Designing a Minibinder for an HNH Domain-Containing Protein

The target is an HNH domain-containing protein from Pseudomonadaceae, and the sequence used may be just one domain of it.

Target sequence: MKRISRPDYAPEYAYGVCISAIVDEEERNRMMAAIGDVRDTAVDFIERAIAGSTFELPPLIAGRGEDPIVVADIRKSELVKLYEYYMVQRPLGRKIYDSILLAAEDNCPTCGGIGRPRSLDHYLPKANYPKLSVLPHNLIPACRDCNTDKGNPLFTQPHEQLIHPYFDQACFFDQAWIIATVTHTQPCAITYEASPPGAWRPVDHQRAVNHFDFFDIAKRYSIKAAEELSVLVDQRRSLMRDLPAESFKAYLHSIGDSSTLFPNHWRKVMYKALALDEWFCNSQL

The binder is an 85-residue miniprotein with this starting sequence: GEEEIKEYEERIEEALVKYKREGKLERFYRTEAEEVDDKEVFVVLVILGRDRMMPFLLKATEEGVEKFLKKLEKAVEEHEEEKRR

Co-folded model of the target and the binder:
């Protein structure tokens, strides 16, 4: 899981830019009148995302085909259209969309760079939080797999909250909480599990495990690791054949301790586990 | 050119800062000059009050800036009159 810099936009900015492109004057005027409510809702969301309390925000629940009024005379569909049309398809809103997407630097923050971001995902679904439809702070760059796996969850308990890459606690990003294990088989393999530090609050432990399981991180990381490991073993048998075990261990540590890889990066975690596995370092593979 | 765009930005900012200093608007935002349909434009968002935002889409030309400044003046005057009611 990788932190991204939060969007540098005022809470009402994207809403204002999107509605400025509405051609019909009467429609635009109705949307302008809601700015105070939309801004207050955005501020409340940001505060709760920082505090880890987004599960307390009441969702809009509507039946299939219903289009309830959300604020003043504005319907749910009108607010959702700000995202689907004015932000995604119109030039001025699209520049905001693209700016948010680029902030991920080609690494999906949710899976920790297994996938490349392809679109923006609503942290809280626009169908249930239509006032947050174009809020940049509710829009997370996501790879296709993470966006599909996430779907549109509603959080009703603190532990259900997925990790928020803009605002969440530093522990999820700065501390190692994913570990790997080398299986002593022929061929050997890498397995991954969530193992948060014992000092973490129970709820933070639960959130990390929930996020890890929700996005199938164990399987996704093990697949990537298997390809990497196969190449490494071939190199150990050939190019590094005469390298003493201590020198091989030092090589593995150079990758596992690399400052260019964030703490829970699948490769960093893999190489830390390999460097500490005496069987792997000392075996004739 | 880039020098003309910077002059337009300064004229827009000067007017907005003046009204804000006088207490006649609460907040404002302006985009960079952006190309839309082969034209350079600014979006200026003026928050006159909690529930009154005025979005202005203007061309990055002398005519566009002058039209914006006139519309801004009118919107501010109308808002000030409404406050007195």
């Amino acid at each position: 899981m990788k932190r991204i810099s939060r969007p540098d936009y005022a809470p009402e900015y994207a809403y204002g830019v999107c509605i400025s492109a509405i051609v019909d004057e009467e429609e635009r005027n109705r949307m302008m009148a809601a700015i105070g409510d939309v801004r207050d809702t955005a501020v409340d969301f940001i505060e709760r995302a920082i505090a880890g309390s987004t599960f307390e925000l009441p969702p809009l629940i509507a039946g299939r085909g219903e289009d309830p009024i959300v604020v003043a005379d504005i319907r749910k569909s009108e607010l959702v259209k700000l995202y689907e049309y004015y932000m995604v398809q119109r030039p001025l809103g699209r520049k905001i969309y693209d700016s948010i997407l680029l902030a991920a630097e080609d690494n999906c923050p949710t899976c920790g760079g297994i996938g490349r971001p392809r679109s923006l995902d609503h942290y809280l679904p626009k169908a249930n939080y239509p006032k947050l439809s174009v809020l940049p702070h509710n829009l997370i760059p996501a790879c296709r797999d993470c966006n599909t796996d996430k779907g549109n969850p509603l959080f009703t308990q603190p532990h259900e909250q997925l990790i928020h890459p803009y605002f969440d606690q530093a522990c999820f990003f700065d501390q190692a909480w994913i570990i790997a294990t080398v299986t002593h088989t022929q061929p050997c393999a890498i397995t991954y599990e969530a193992s948060p530090p014992g000092a973490w609050r129970p709820v933070d432990h639960q959130r990390a495990v929930n996020h890890f399981d929700f996005f199938d991180i164990a399987k996704r990381y093990s697949i990537k690791a298997a390809e990497e490991l196969s190449v490494l073993v071939d190199q150990r048998r050939s190019l590094m054949r005469d390298l003493p075990a201590e020198s091989f261990k030092a090589y593995l540590h150079s990758i596992g301790d690399s400052s260019t890889l964030f703490p829970n990066h699948w490769r960093k975690v893999m190489y830390k586990a390999l460097a500490l596995d005496e069987w792997f370092c000392n075996s004739q593979l | 050119g880039e020098e003309e765009i910077k002059e337009y930005e300064e004229r827009i900012e000067e007017a907005l800062v003046k009204y804000k200093r006088e207490g006649k608007l609460e907040r404002f935002y302006r985009t960079e000059a952006e190309e839309v349909d082969d034209k350079e434009v600014f979006v200026v968002l003026v928050i006159l009050g909690r529930d009154r935002m005025m979005p202005f889409l203007l061309k990055a030309t002398e005519e566009g800036v002058e039209k914006f400044l006139k519309k801004l003046e009118k919107a501010v005057e109308e808002h000030e009159e409404e406050k007195r009611r």

The target site is mostly helical, with E12, Y13, G16, V17 and S20 along one stretch, M32, I35, R39 and D40 along another, and P91, L92 and K95 along a third. The binder meets it with four strands and their loops. All structures and outcomes here are computed predictions, unverified by experiment. Each variant changes one binder residue in the baseline, the best design so far.

1. P55V changes a strand 4 proline that rests against target S20, R28 and M32. Binding is predicted to improve. Valine keeps S20 and M32 and trades R28 for I19, a contact that binder M53 gives up. Its branched, nonpolar side chain probably suits both this patch and the strand better than proline does. P55V enters the baseline.

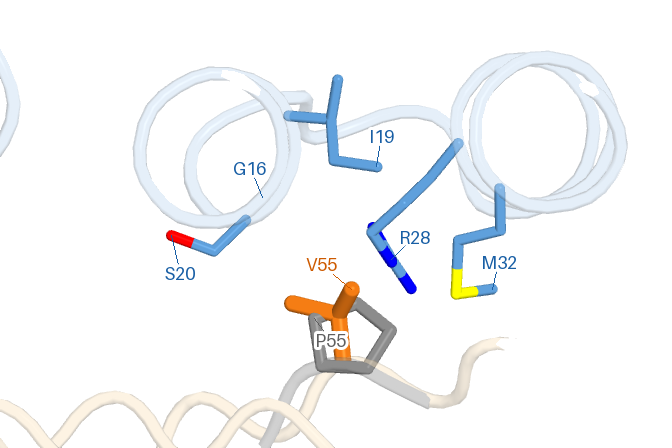
P55V beside target G16, I19, S20, R28 and M32, with the old side chain gray, the new one orange and target residues blue. Here and below, any dashes link polar atoms that lie close in one sampled model; the text follows the consensus of the predictions, so the two can differ.

2. L58F alters a strand 4 leucine with no steady hold on the target. This variant is expected to bind more tightly than the baseline. Phenylalanine makes no lasting contact either, though binder V55 now reaches target R28 and binder V43 leaves S20. The contacts do not explain the gain, which may be indirect. L58F is carried forward.

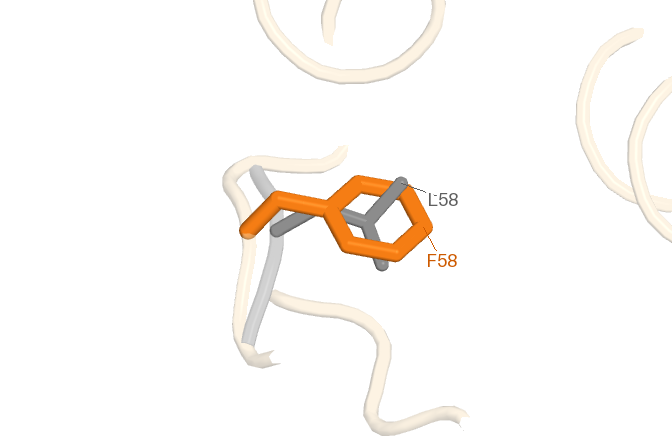
L58F, with no target residue close enough to be drawn.

3. R50P replaces a loop arginine that lies against target G36 and forms a salt bridge with D40. The prediction is a large loss of binding, and the complex has no reliable arrangement. Proline lacks the positive charge, cannot donate a backbone hydrogen bond and restricts the loop, any of which could be responsible. R50 stays.

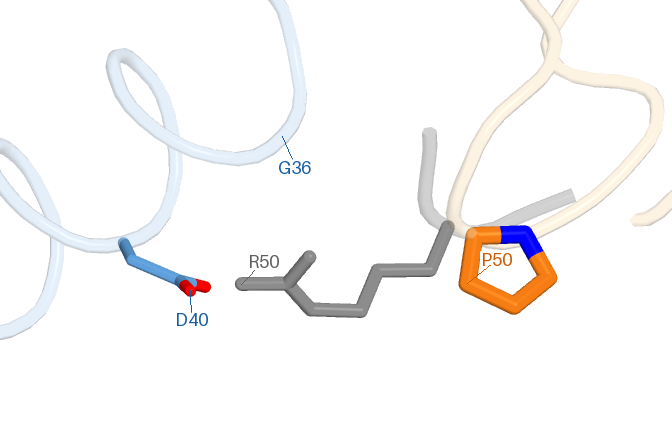
R50P laid onto the earlier design's pose, with target G36 and D40.

4. V55F changes the strand 4 valine nestled among target I19, S20, R28 and M32. Next to the baseline, the variant is predicted to bind far worse. The ring lies instead against V17, S20 and L92, while binder E34 loses its links to L92 and K95. Phenylalanine is probably too bulky for the space valine fills, and shifts the interface. V55 is retained.

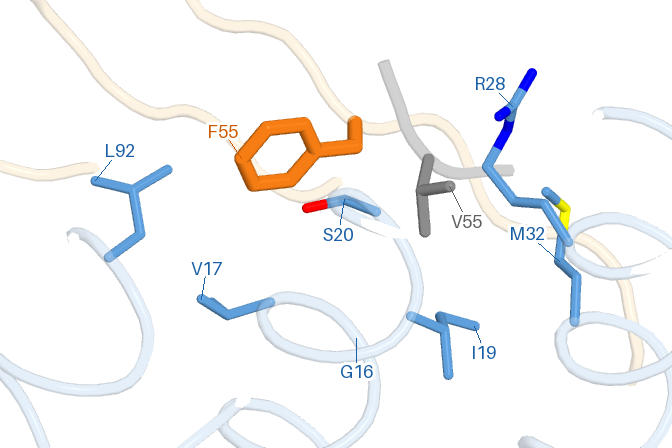
V55F with target G16, V17, I19, S20, R28, M32 and L92.

5. R27E reverses the charge of a strand 1 arginine that pairs with target E12 but also sits near the like-charged R39. In the model, the binder ends up binding worse. Glutamate finds no steady partner, not even R39. Attraction to E12 apparently matters more than relief from the neighboring positive charge. The baseline keeps R27.

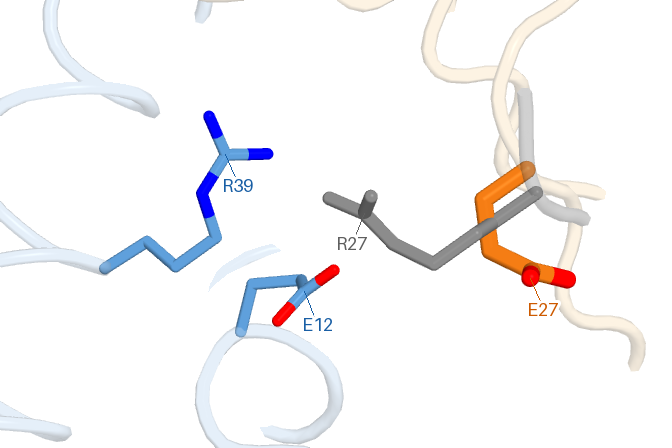
R27E with target E12 and R39.

6. D37A removes a loop aspartate that forms a salt bridge with target R90. Predicted binding suffers greatly. Alanine makes no persistent contact, and on strand 2, binder E34 loses L92 and K95 while V36 loses L92. Damage spreading beyond the salt bridge suggests that aspartate also helps position this edge of the binder. D37 remains.

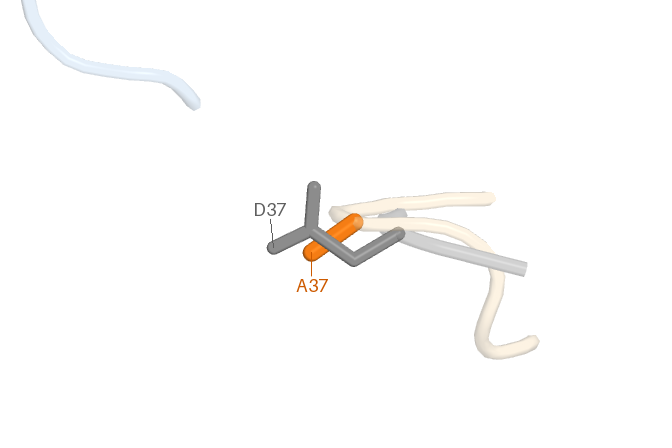
D37A, with the old binder laid onto the new pose and no target residue near enough to draw.

7. E34R changes a strand 2 glutamate that touches target L92 and forms a salt bridge with K95. The variant is expected to bind much less tightly than the baseline, and it cannot be placed on the target with confidence. Arginine presumably turns attraction to K95 into repulsion. The change is dropped.

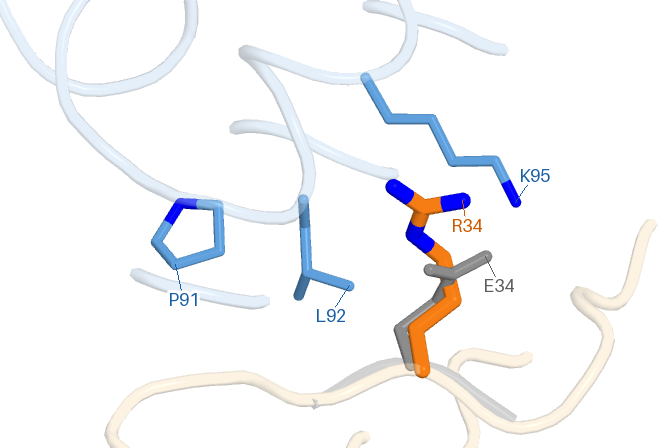
E34R laid onto the earlier design's pose, with target P91, L92 and K95.

8. Y29F removes the hydroxyl from a strand 1 tyrosine that lies against target A10, E12 and Y13 and hydrogen bonds to E12. The computed result is a large loss of binding, with no dependable docking position. Because the ring is preserved, the missing hydroxyl and its bond to E12 are the likely cause. Y29 is kept.

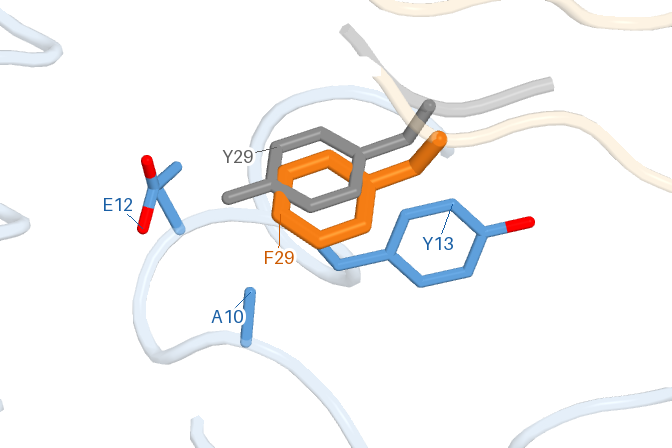
Y29F with target A10, E12 and Y13.

9. L45I reshapes a strand 3 leucine that touches target Y13 and G16. Compared with the baseline, the variant is predicted to bind better. Isoleucine keeps both contacts and adds V17, while binder V43 regains S20 and I47 meets E12. Branching nearer the backbone favors strands and probably fits this helix surface more closely. L45I joins the baseline.

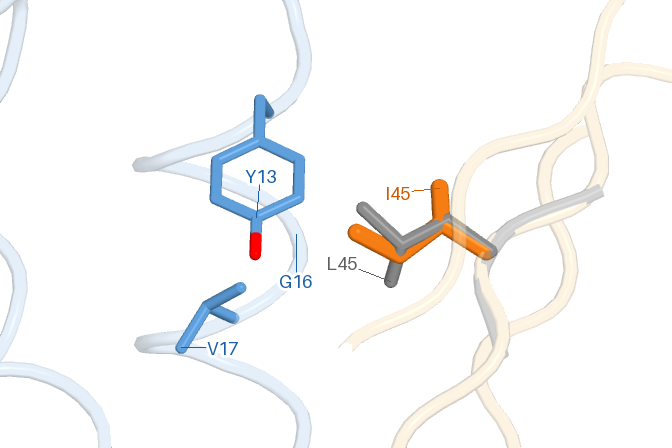
L45I with target Y13, G16 and V17.

10. R52H changes a strand 4 arginine that only grazes target I35. The binder is expected to bind about as well as before. Histidine likewise just brushes I35, and binder L57 loses contact with S20. The arginine seems to contribute little to the interface. The baseline is unchanged.

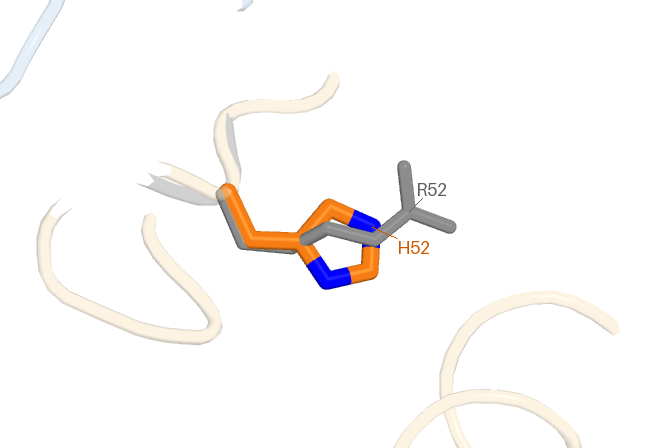
R52H, with no target residue within drawing range.

11. E34W puts a large aromatic ring in place of the strand 2 glutamate that contacts target L92 and K95. Modelled binding suffers. Tryptophan touches both and adds V17, but the K95 salt bridge is gone, as is the one between binder D37 and target R90. Extra nonpolar contact apparently cannot replace the negative charge, though a neutral residue does less harm here than arginine. E34 stays.

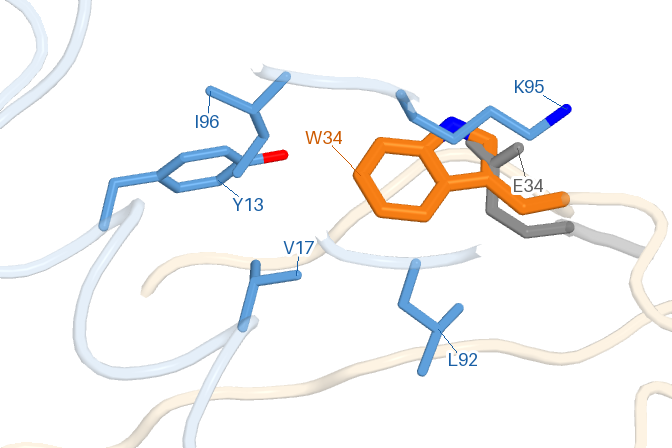
E34W with target Y13, V17, L92, K95 and I96.

12. E35Q neutralizes a strand 2 glutamate in marginal contact with target P91. The variant is predicted to bind about as tightly as the baseline. Glutamine is equally peripheral. Unlike its neighbor E34, this glutamate has no salt bridge to the target to lose, which probably explains the tolerance. The change is not adopted.

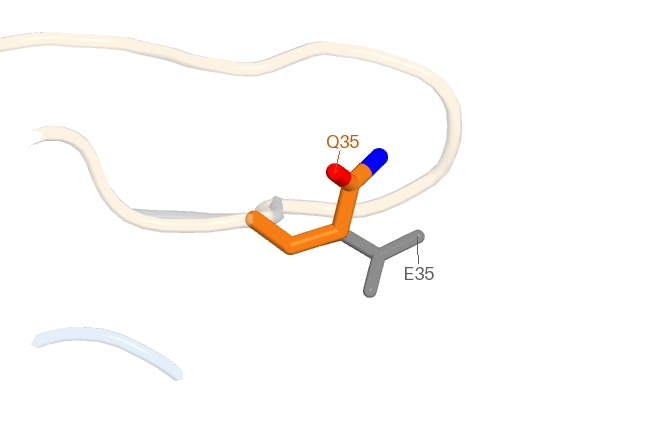
E35Q, with no target residue near enough to show.

13. R52S shortens the strand 4 arginine that skims target I35. The prediction for binding is essentially no change. Serine has the same faint contact. With arginine, histidine and serine performing alike, neither size nor charge seems to matter much here. The baseline retains R52.

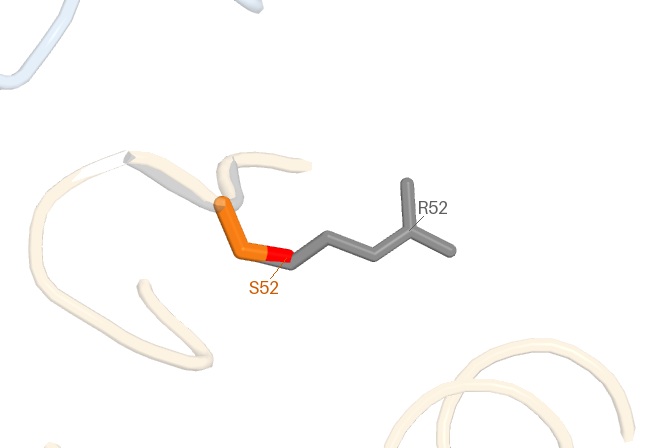
R52S, with no target residue close enough to appear.

14. T31M lengthens a loop threonine that lightly brushes target Y13 and V17. Next to the baseline, the variant is expected to bind about equally well. Methionine settles against V17 and L92, but binder D37 loses its R90 salt bridge and V43 leaves S20, so gains and losses may cancel. This also suggests that the salt bridge alone does not account for the cost of D37A. T31 remains.

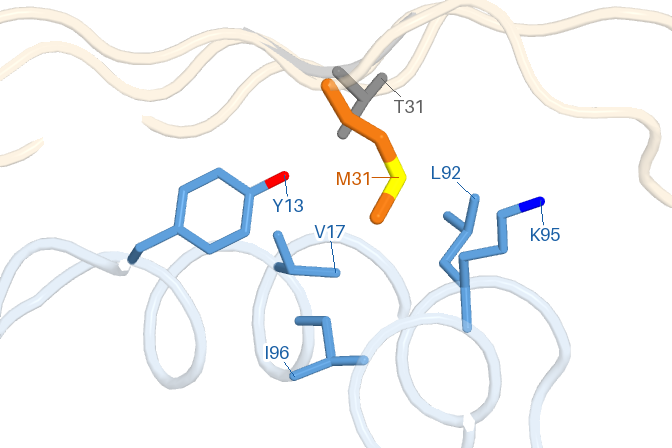
T31M with target Y13, V17, L92, K95 and I96.

15. I47K introduces a positive charge at a strand 3 isoleucine that rests against target E12. In the model, the binder ends up binding far worse, with no well-defined placement. Although lysine could in principle pair with E12, it may be partly buried here, close to target I35 and the positive R39. I47 is kept.

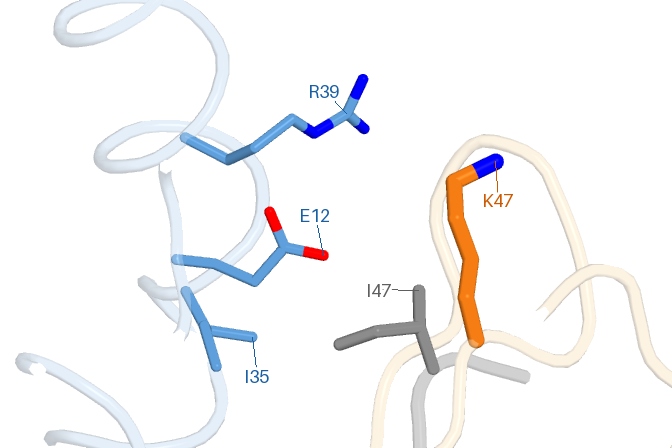
I47K with target E12, I35 and R39.

16. M53I changes a strand 4 methionine that spans target Y15, M32 and I35. Predicted binding suffers. Isoleucine holds only I35, and binder Y29 loses its hydrogen bond to E12. The shorter, stiffer side chain probably cannot reach across both helical stretches as methionine does. M53 stays.

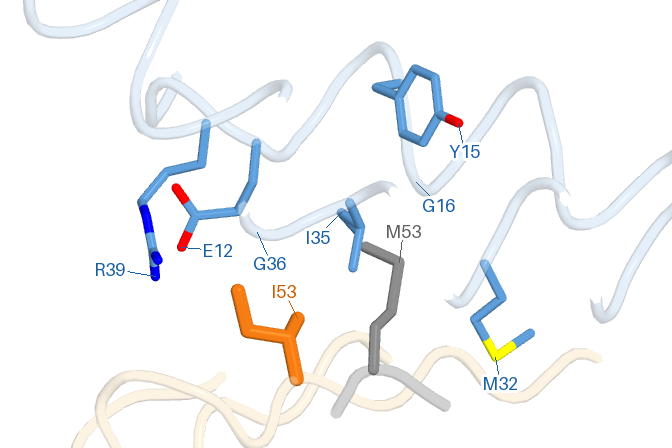
M53I with target E12, Y15, G16, M32, I35, G36 and R39.

The best design combines P55V, L58F and L45I. It is predicted to bind far better than the starting design, with a confidently modelled interface.

Final sequence: GEEEIKEYEERIEEALVKYKREGKLERFYRTEAEEVDDKEVFVVIVILGRDRMMVFLFKATEEGVEKFLKKLEKAVEEHEEEKRR

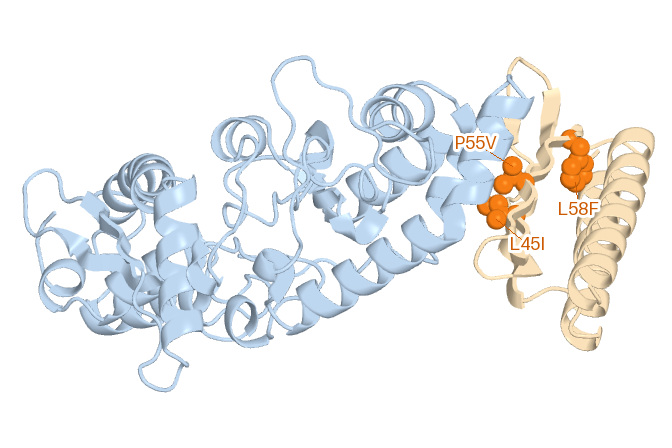
The final complex, with the target pale blue, the binder pale orange and side chains that differ from the start as orange spheres.

For this target, the predictions favor a closely fitted nonpolar center on the binder: isoleucine at 45 against target Y13, G16 and V17, a compact valine at 55 against I19, S20 and M32, and a long, flexible methionine at 53 reaching Y15, M32 and I35. Binder position 47 does better with isoleucine than lysine, and phenylalanine at 58 helps without a steady target contact.

Around that center, they favor complementary polar groups: binder R27 and the Y29 hydroxyl for target E12, binder R50 for target D40, binder E34 for target K95, and binder D37 near target R90. Binder positions 31, 35 and 52 tolerate the changes tried but gain nothing from them. The changes to avoid are reversed or removed charges at the paired positions, proline at 50, loss of the hydroxyl at 29, shorter reach at 53, and aromatic bulk at 34 or 55.